The binder covers a patch of β-strands and an adjoining loop on its target, a DUF503 domain-containing protein from Chloroflexota. The patch mixes a tyrosine ring and aliphatic side chains with acidic groups and histidines.

Target sequence: MPSLLIMVIGACTIELYLHDPDTLKDKRSVLKGLLARLCKEFTISAAEVGLHDAHHAATIGCAIVSTSAAHAQNLLDHVVAWIETNRPDLDVVDHHIEIIHFSSASGE

Starting binder, an 82-residue helical miniprotein: SAEENIKRLARLYRFLKKKGFSEEEAYEDLREIAAAYLKEDPELLHEFSGEDATEITDEGFDRLYERIKEEAEEMEAEEAAQ

Co-folded model of the target and the binder:
């Protein structure tokens, strides 16, 4: 039987290397611009989630709510690809995508 | 966790080497970046610099750097075995 409610949370962490910033203020400005652009281009929540005090590295996280694991996976793959295409000043060192299933039948 | 952070640093080490960084350049970048990790991971800090440390020591980072390279070599070996 189909569930009345099918929900997934797509979560992604993206490890970035940043070549250009001379100061932490410059790094934070770069990341603020990136995060704002990602939220505008995609229907996601995004934030810096780690390495706040490193000049040349950052961890960002993003998340989406969806009814389809395939949709969530594809969208997060596109987020990573978008960064690689539109921000050649940044390098994606690694990323990890996790799909969290939340069904009414099994709970959380 | 300390294990997860060593793996993340090892992936960064491999990335820097693929970009052509020398050992000296990789060491310098990783020292700063590891310091940021250790602010959020006291267990790892204490393992390499002692129970009362508030910052990683030069000797502590030298030991951590070797552990990072060991982890990177293990990752390379696992990929080659597949």
């Amino acid at each position: 039987m189909p569930s009345l409610l099918i929900m997934v949370i797509g979560a992604c962490t993206i490890e970035l290397y940043l070549h250009d910033p001379d100061t932490l203020k410059d790094k934070r400005s770069v990341l603020k611009g990136l995060l704002a652009r990602l939220c505008k281009e995609f229907t996601i929540s995004a934030a810096e989630v780690g390495l706040h005090d490193a000049h040349h590295a950052a961890t960002i996280g993003c998340a989406i709510v969806s009814t389809s694991a395939a949709h969530a996976q594809n969208l997060l793959d596109h987020v990573v690809a978008w960064i690689e295409t539109n921000r050649p000043d940044l390098d994606v060192v690694d990323h990890h995508i996790e799909i969290i299933h939340f069904s009414s039948a099994s709970g959380e | 966790s300390a294990e997860e952070n060593i793996k993340r640093l090892a992936r960064l080490y491999r990335f820097l080497k693929k970009k052509g960084f020398s050992e000296e350049e990789a060491y310098e970048d990783l020292r700063e970046i590891a310091a940021a990790y250790l602010k959020e991971d006291p267990e790892l800090l204490h393992e390499f610099s002692g129970e009362d440390a508030t910052e990683i020591t030069d000797e502590g980072f030298d030991r951590l750097y070797e552990r990072i390279k060991e982890e990177a070599e293990e990752m390379e070996a696992e990929e080659a075995a597949q």

Every structure and binding effect described here is predicted by computation, not measured.

At the start, the binder's first helix sets L12, F15 and L16 against target Y17 and V93, while its R8, R11 and K19 form salt bridges with target E15, D94 and D91, respectively. The second helix runs from target Y17 past A57 to the loop spanning L51 to H56. Each variant is made from the current lead, initially this design, and compared with it.

R8K + F15Y ranks lower. On the first helix, lysine keeps the salt bridge to target E15 but lacks arginine's hydrogen bond to T59. Tyrosine preserves the phenylalanine's packing and adds hydrogen bonds to target H19 and D91. New polar bonds must repay the cost of displacing water, and these may not, though either swap could be responsible.

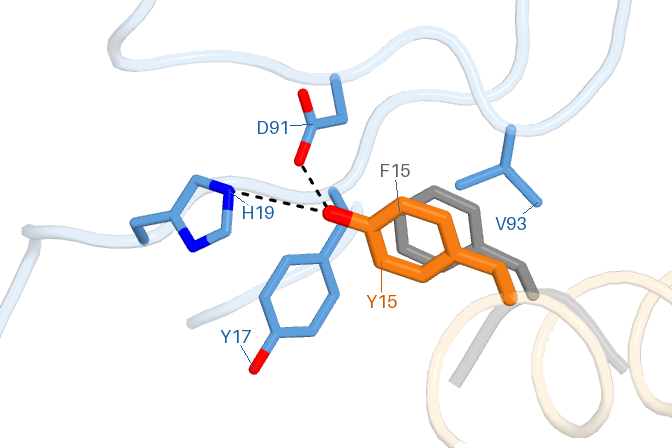
Binder swap F15Y beside target Y17, H19, D91 and V93, with the old side chain gray, the new one orange and target residues blue. The close-ups each come from a single predicted structure, whose polar contacts are dashed; the text follows the consensus of the predictions, so the two can differ.

With F21W + A36G, predicted affinity is lower. Tryptophan, in a binder loop, rests against target Y17, which phenylalanine only grazed. Glycine, however, gives up nearly all of the alanine's contact with target L51, D53 and A54. That loss, along with glycine's tendency to loosen a helix, plausibly outweighs the larger ring.

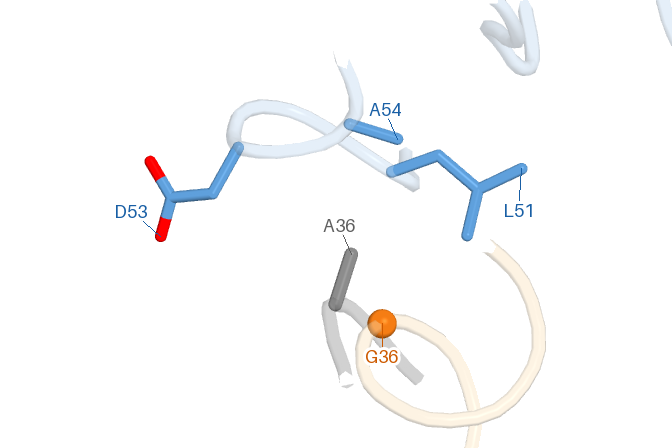
Binder swap A36G beside target L51, D53 and A54.

D29K + I33R ranks far lower, and no reliable bound structure emerges. In the current lead's second helix, D29 hydrogen-bonds to target Y17 and I33 lies against target A57. Long, positive side chains probably suit one or both sites poorly, despite the acidic groups elsewhere on the patch.

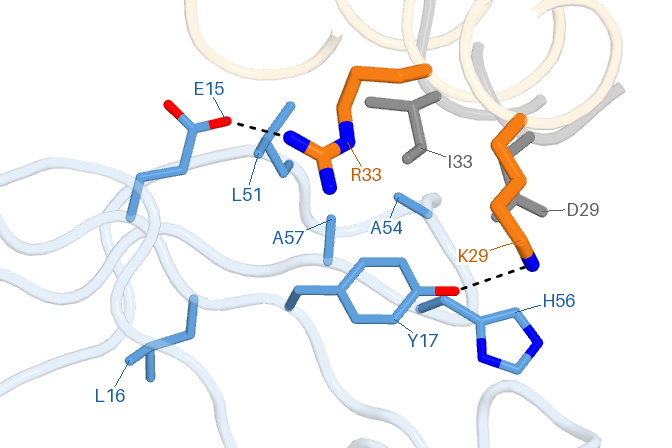
Binder swaps I33R and D29K, with target residues including Y17, L51, H56 and A57.

F15H + A26I ranks higher and becomes the current lead. Histidine gives up the phenylalanine's contact with target Y17 but stays against D91 and V93, now hydrogen-bonding to D91, while binder L12 picks up contact with Y17. A compact polar ring seems a good neighbor for a carboxylate. Binder position 26 makes no lasting target contact before or after, though an indirect contribution cannot be excluded.

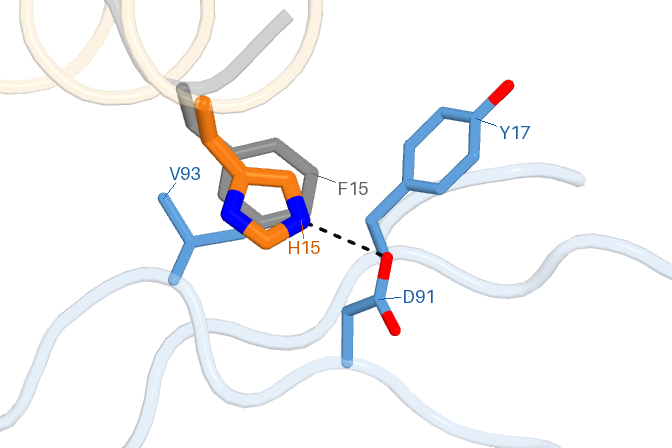
Binder swap F15H beside target Y17, D91 and V93.

D29E, alone, gives higher predicted affinity and is carried forward. Glutamate retains the aspartate's packing and hydrogen bond with target Y17 and also bonds to target H56. The charge is unchanged, so the extra methylene probably lets the carboxylate sit more comfortably between the rings.

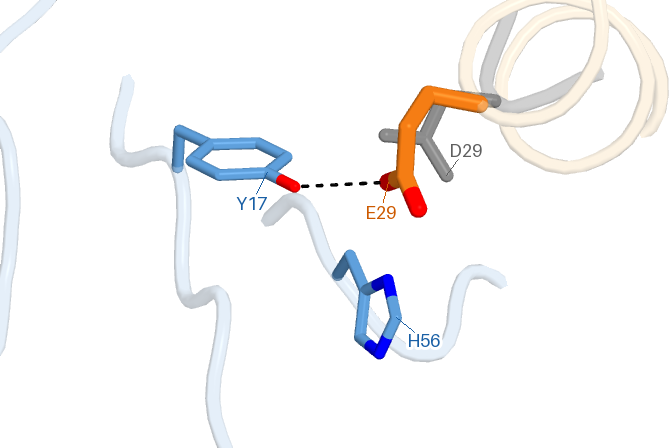
Binder swap D29E beside target Y17 and H56.

L16M + Y37I + E40F ranks far lower. Methionine still touches target Y17, and isoleucine still touches target L51. The sharpest change is at binder position 40 on the second helix, where glutamate lay against target G50 and L51 and bonded to the L51 backbone, whereas phenylalanine merely brushes D53. Losing that polar anchor is a likely cause, although it is not tested alone.

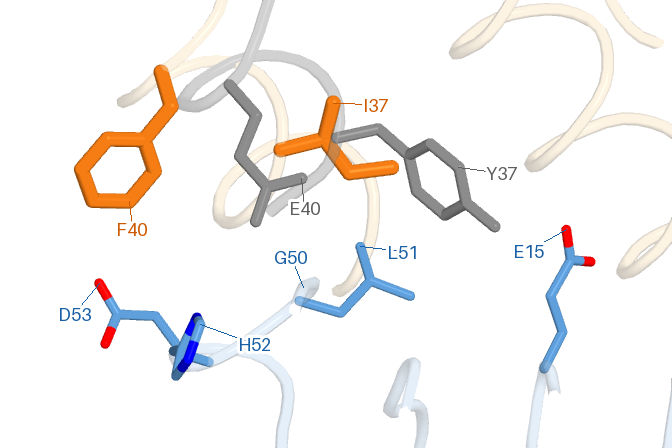
Binder swaps E40F and Y37I near target E15, G50, L51, H52 and D53.

For H15F + E29D + H46R, predicted affinity is far lower. Phenylalanine forfeits the hydrogen bond to target D91. Aspartate here bonds to both target Y17 and H56 but no longer packs against Y17, suggesting that glutamate's advantage involves fit as well as hydrogen bonding. Position 46, on the binder's third helix, has no stable target contact in either form.

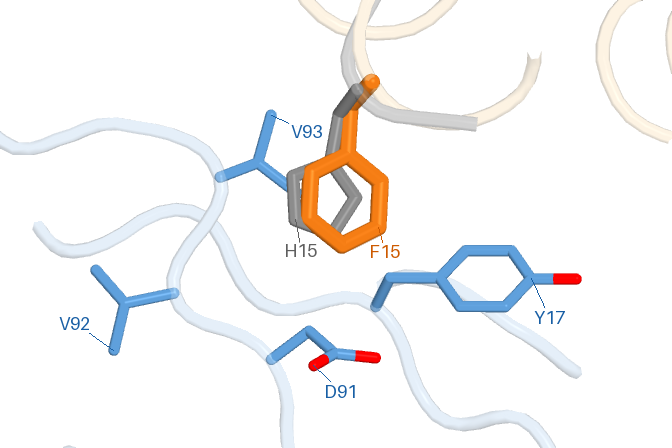
Binder swap H15F beside target Y17, D91, V92 and V93.

The single swap R8M ranks far lower. Methionine touches target L51 but cannot reproduce arginine's salt bridge to E15 or hydrogen bond to T59. Binder R11 takes up a bridge to target E15, while binder L12 and I33 lose some packing. In this design, arginine's polar contacts appear to help seat the helices.

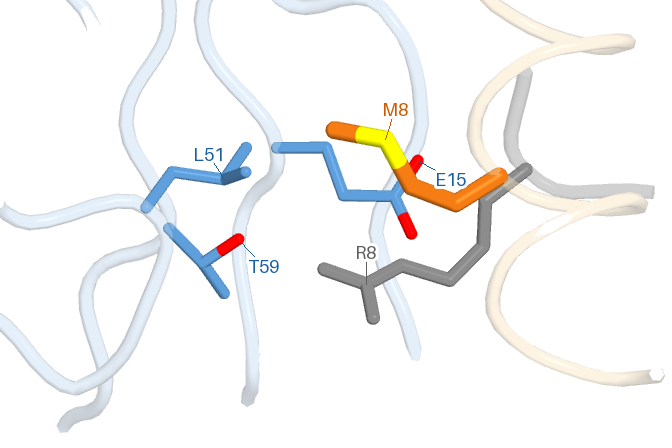
Binder swap R8M beside target E15, L51 and T59.

E29I + E40D + M75L has far lower predicted affinity, and the binder's placement is uncertain. Isoleucine cannot make the hydrogen bonds that binder E29 offers to target Y17 and H56, and a shorter acid at position 40 may fall short of the target's L51 backbone. Binder M75, on the fourth helix, has no persistent target contact to lose.

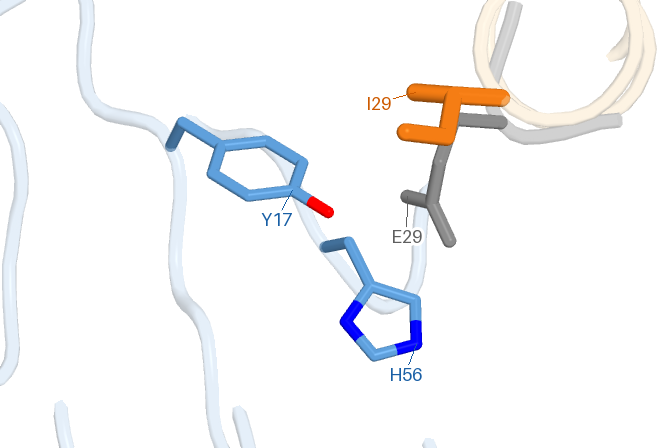
Binder swap E29I beside target Y17 and H56.

R8S + H15N ranks far lower, again without a dependable complex to inspect. Both swaps shrink side chains on the first helix. Serine cannot form arginine's salt bridge with target E15, and asparagine, though able to hydrogen-bond, lacks the ring that lay against target D91 and V93. Either loss could matter.

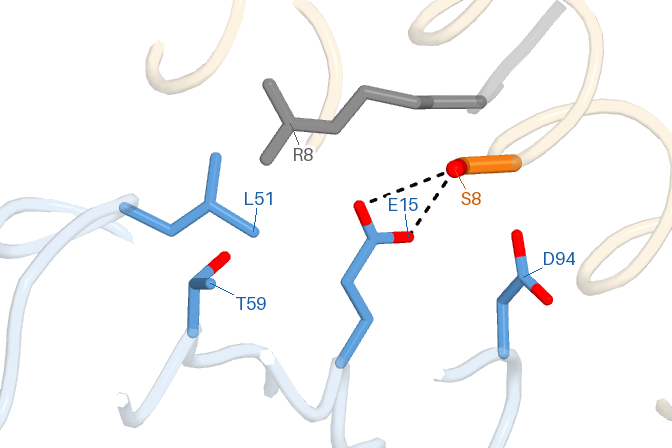
Binder swap R8S near target E15, L51, T59 and D94.

With L12Y + E29W, predicted affinity is far lower. Where leucine touched target Y17 and V93, tyrosine spreads across E15, L51, A57 and V93, bonding to E15 and the target's L16 backbone. Tryptophan stays against target Y17 but drops the hydrogen bonds to Y17 and H56, and binder R8 loses its polar contacts. The missing carboxylate at position 29 may mask any benefit from the tyrosine.

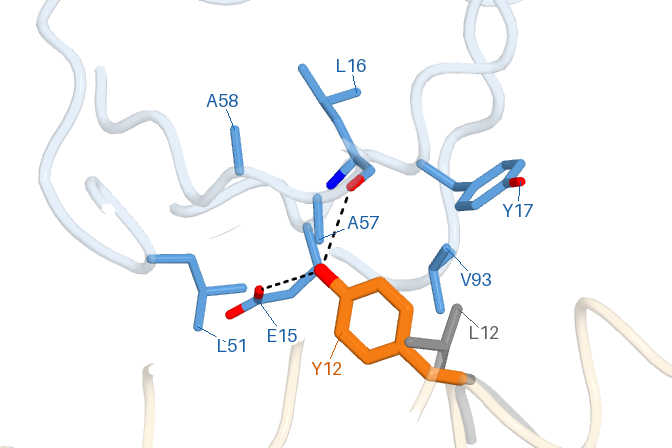
Binder swap L12Y among target residues including E15, L16, L51, A57 and V93.

L12F + L16F + E32D ranks higher, and all three swaps pass into the current lead. Binder F12 covers target E15, L51, A57 and V93, a broader footprint than leucine's, and F16 keeps the contact with target Y17. On the second helix, D32 retains the glutamate's interactions with target H55 and adds a bond to its backbone, while I33 gains contact with target L51. Binder R8 loses its links to target E15 and T59, so fuller packing and a closer hold on the loop may compensate. No swap can be credited individually.

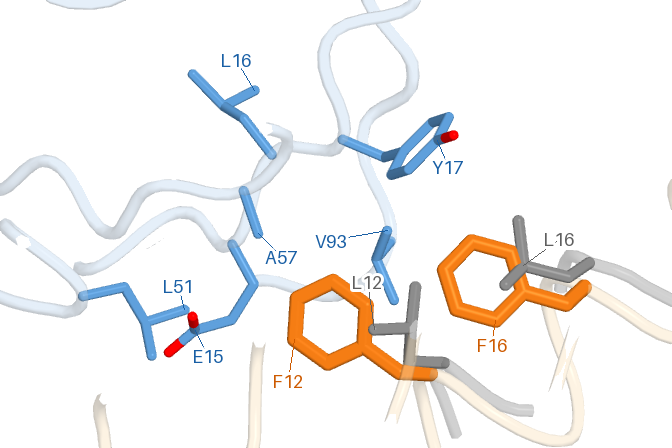
Binder swaps L12F and L16F with target E15, L16, Y17, L51, A57 and V93.

E29I + D32E + A36V ranks far lower. Isoleucine touches target Y17 without the hydrogen bonds to Y17 and H56, and binder E32 keeps only the backbone bond to target H55. Valine adds target D53 to the alanine's contacts with L51 and A54. The lost polar interactions along the second helix are the likeliest explanation.

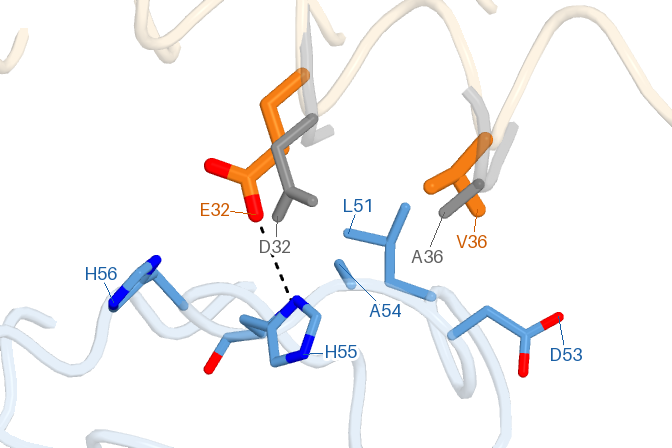
Binder swaps D32E and A36V beside target L51, D53, A54, H55 and H56.

F12I + D32H + Y37S yields far lower predicted affinity and no trustworthy bound arrangement. The swaps remove the ring spanning target L51, A57 and V93, the carboxylate holding target H55, and the tyrosine lying on target L51. Together they presumably weaken the grip of both interface helices, but their shares cannot be separated.

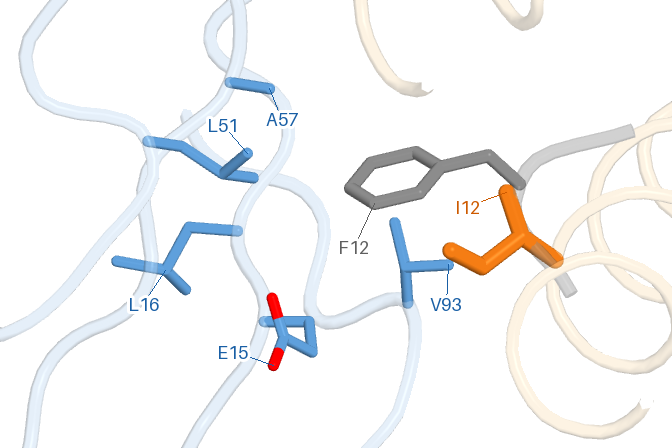
Binder swap F12I beside target E15, L16, L51, A57 and V93.

F12Y + A36E ranks about level with the current lead, which stays in place. Tyrosine keeps the phenylalanine's packing and adds a hydrogen bond to target E15. Glutamate keeps the alanine's contacts and bonds to the backbone of target H52 and D53, but brings its negative charge close to that of D53. Repulsion may cancel the benefit of the new bonds.

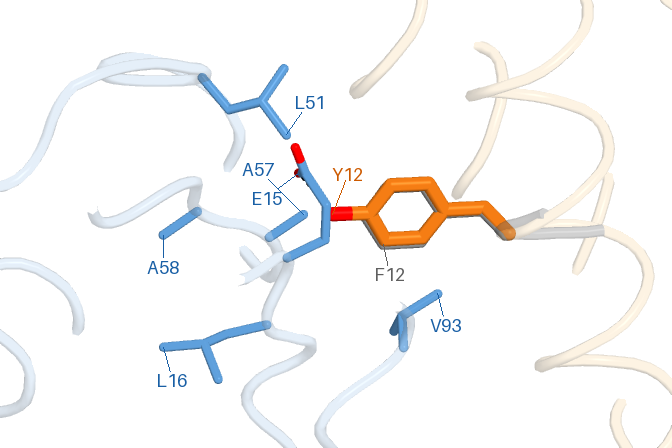
Binder swap F12Y among target residues including E15, L51, A57 and V93.

E28K leaves predicted affinity essentially unchanged and is not kept. Neither side chain makes sustained contact with the target from this position on the second helix, which probably explains why even a charge reversal is tolerated.

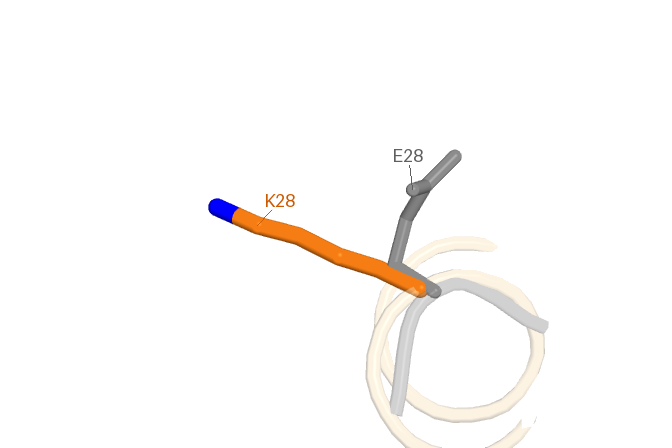
Binder swap E28K, with no target residue close enough to be drawn.

F16V + E29V ranks far lower. Binder V16 still meets target Y17, but V29 only skims that ring and loses the hydrogen bonds to it and to H56. Neither wider packing by binder F12 nor a restored bridge from R8 to target E15 makes up the difference. Loss of the carboxylate is again suspect, though the smaller residue at position 16 may contribute.

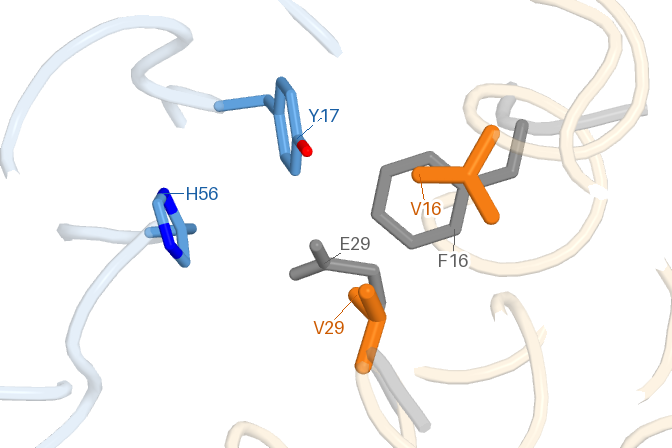
Binder swaps E29V and F16V beside target Y17 and H56.

The best design overall carries L12F + F15H + L16F + A26I + D29E + E32D. It ranks far higher than the start, and its interface is predicted with confidence.

Final sequence: SAEENIKRLARFYRHFKKKGFSEEEIYEELRDIAAAYLKEDPELLHEFSGEDATEITDEGFDRLYERIKEEAEEMEAEEAAQ

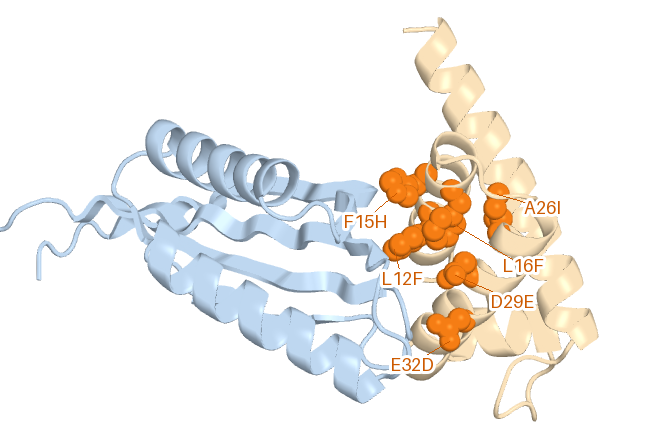
The whole final complex, with the target pale blue, the binder pale orange and side chains that differ from the start as orange spheres.

The predictions favor a nonpolar center edged by well-placed polar groups. On the binder's first helix, that means an aromatic ring at 12 over target L51, A57 and V93, phenylalanine at 16 against target Y17, and histidine at 15 beside target D91, with R11 and K19 pairing with target D94 and D91. On the second helix, they favor glutamate at 29 for target Y17 and H56, the only gain isolated by a single swap, and aspartate at 32 for target H55. Binder I33, A36 and Y37 supply packing around target L51, and binder K39 pairs with target D53.

The clearest thing to avoid is a nonpolar or basic residue at binder position 29: every such variant ranks far lower, although each carries other swaps too. Replacing R8 is costly while leucine occupies position 12, and is untested with phenylalanine there. Evidence from combined swaps also argues against arginine at 33, glycine at 36, smaller residues at 37 and giving up E40.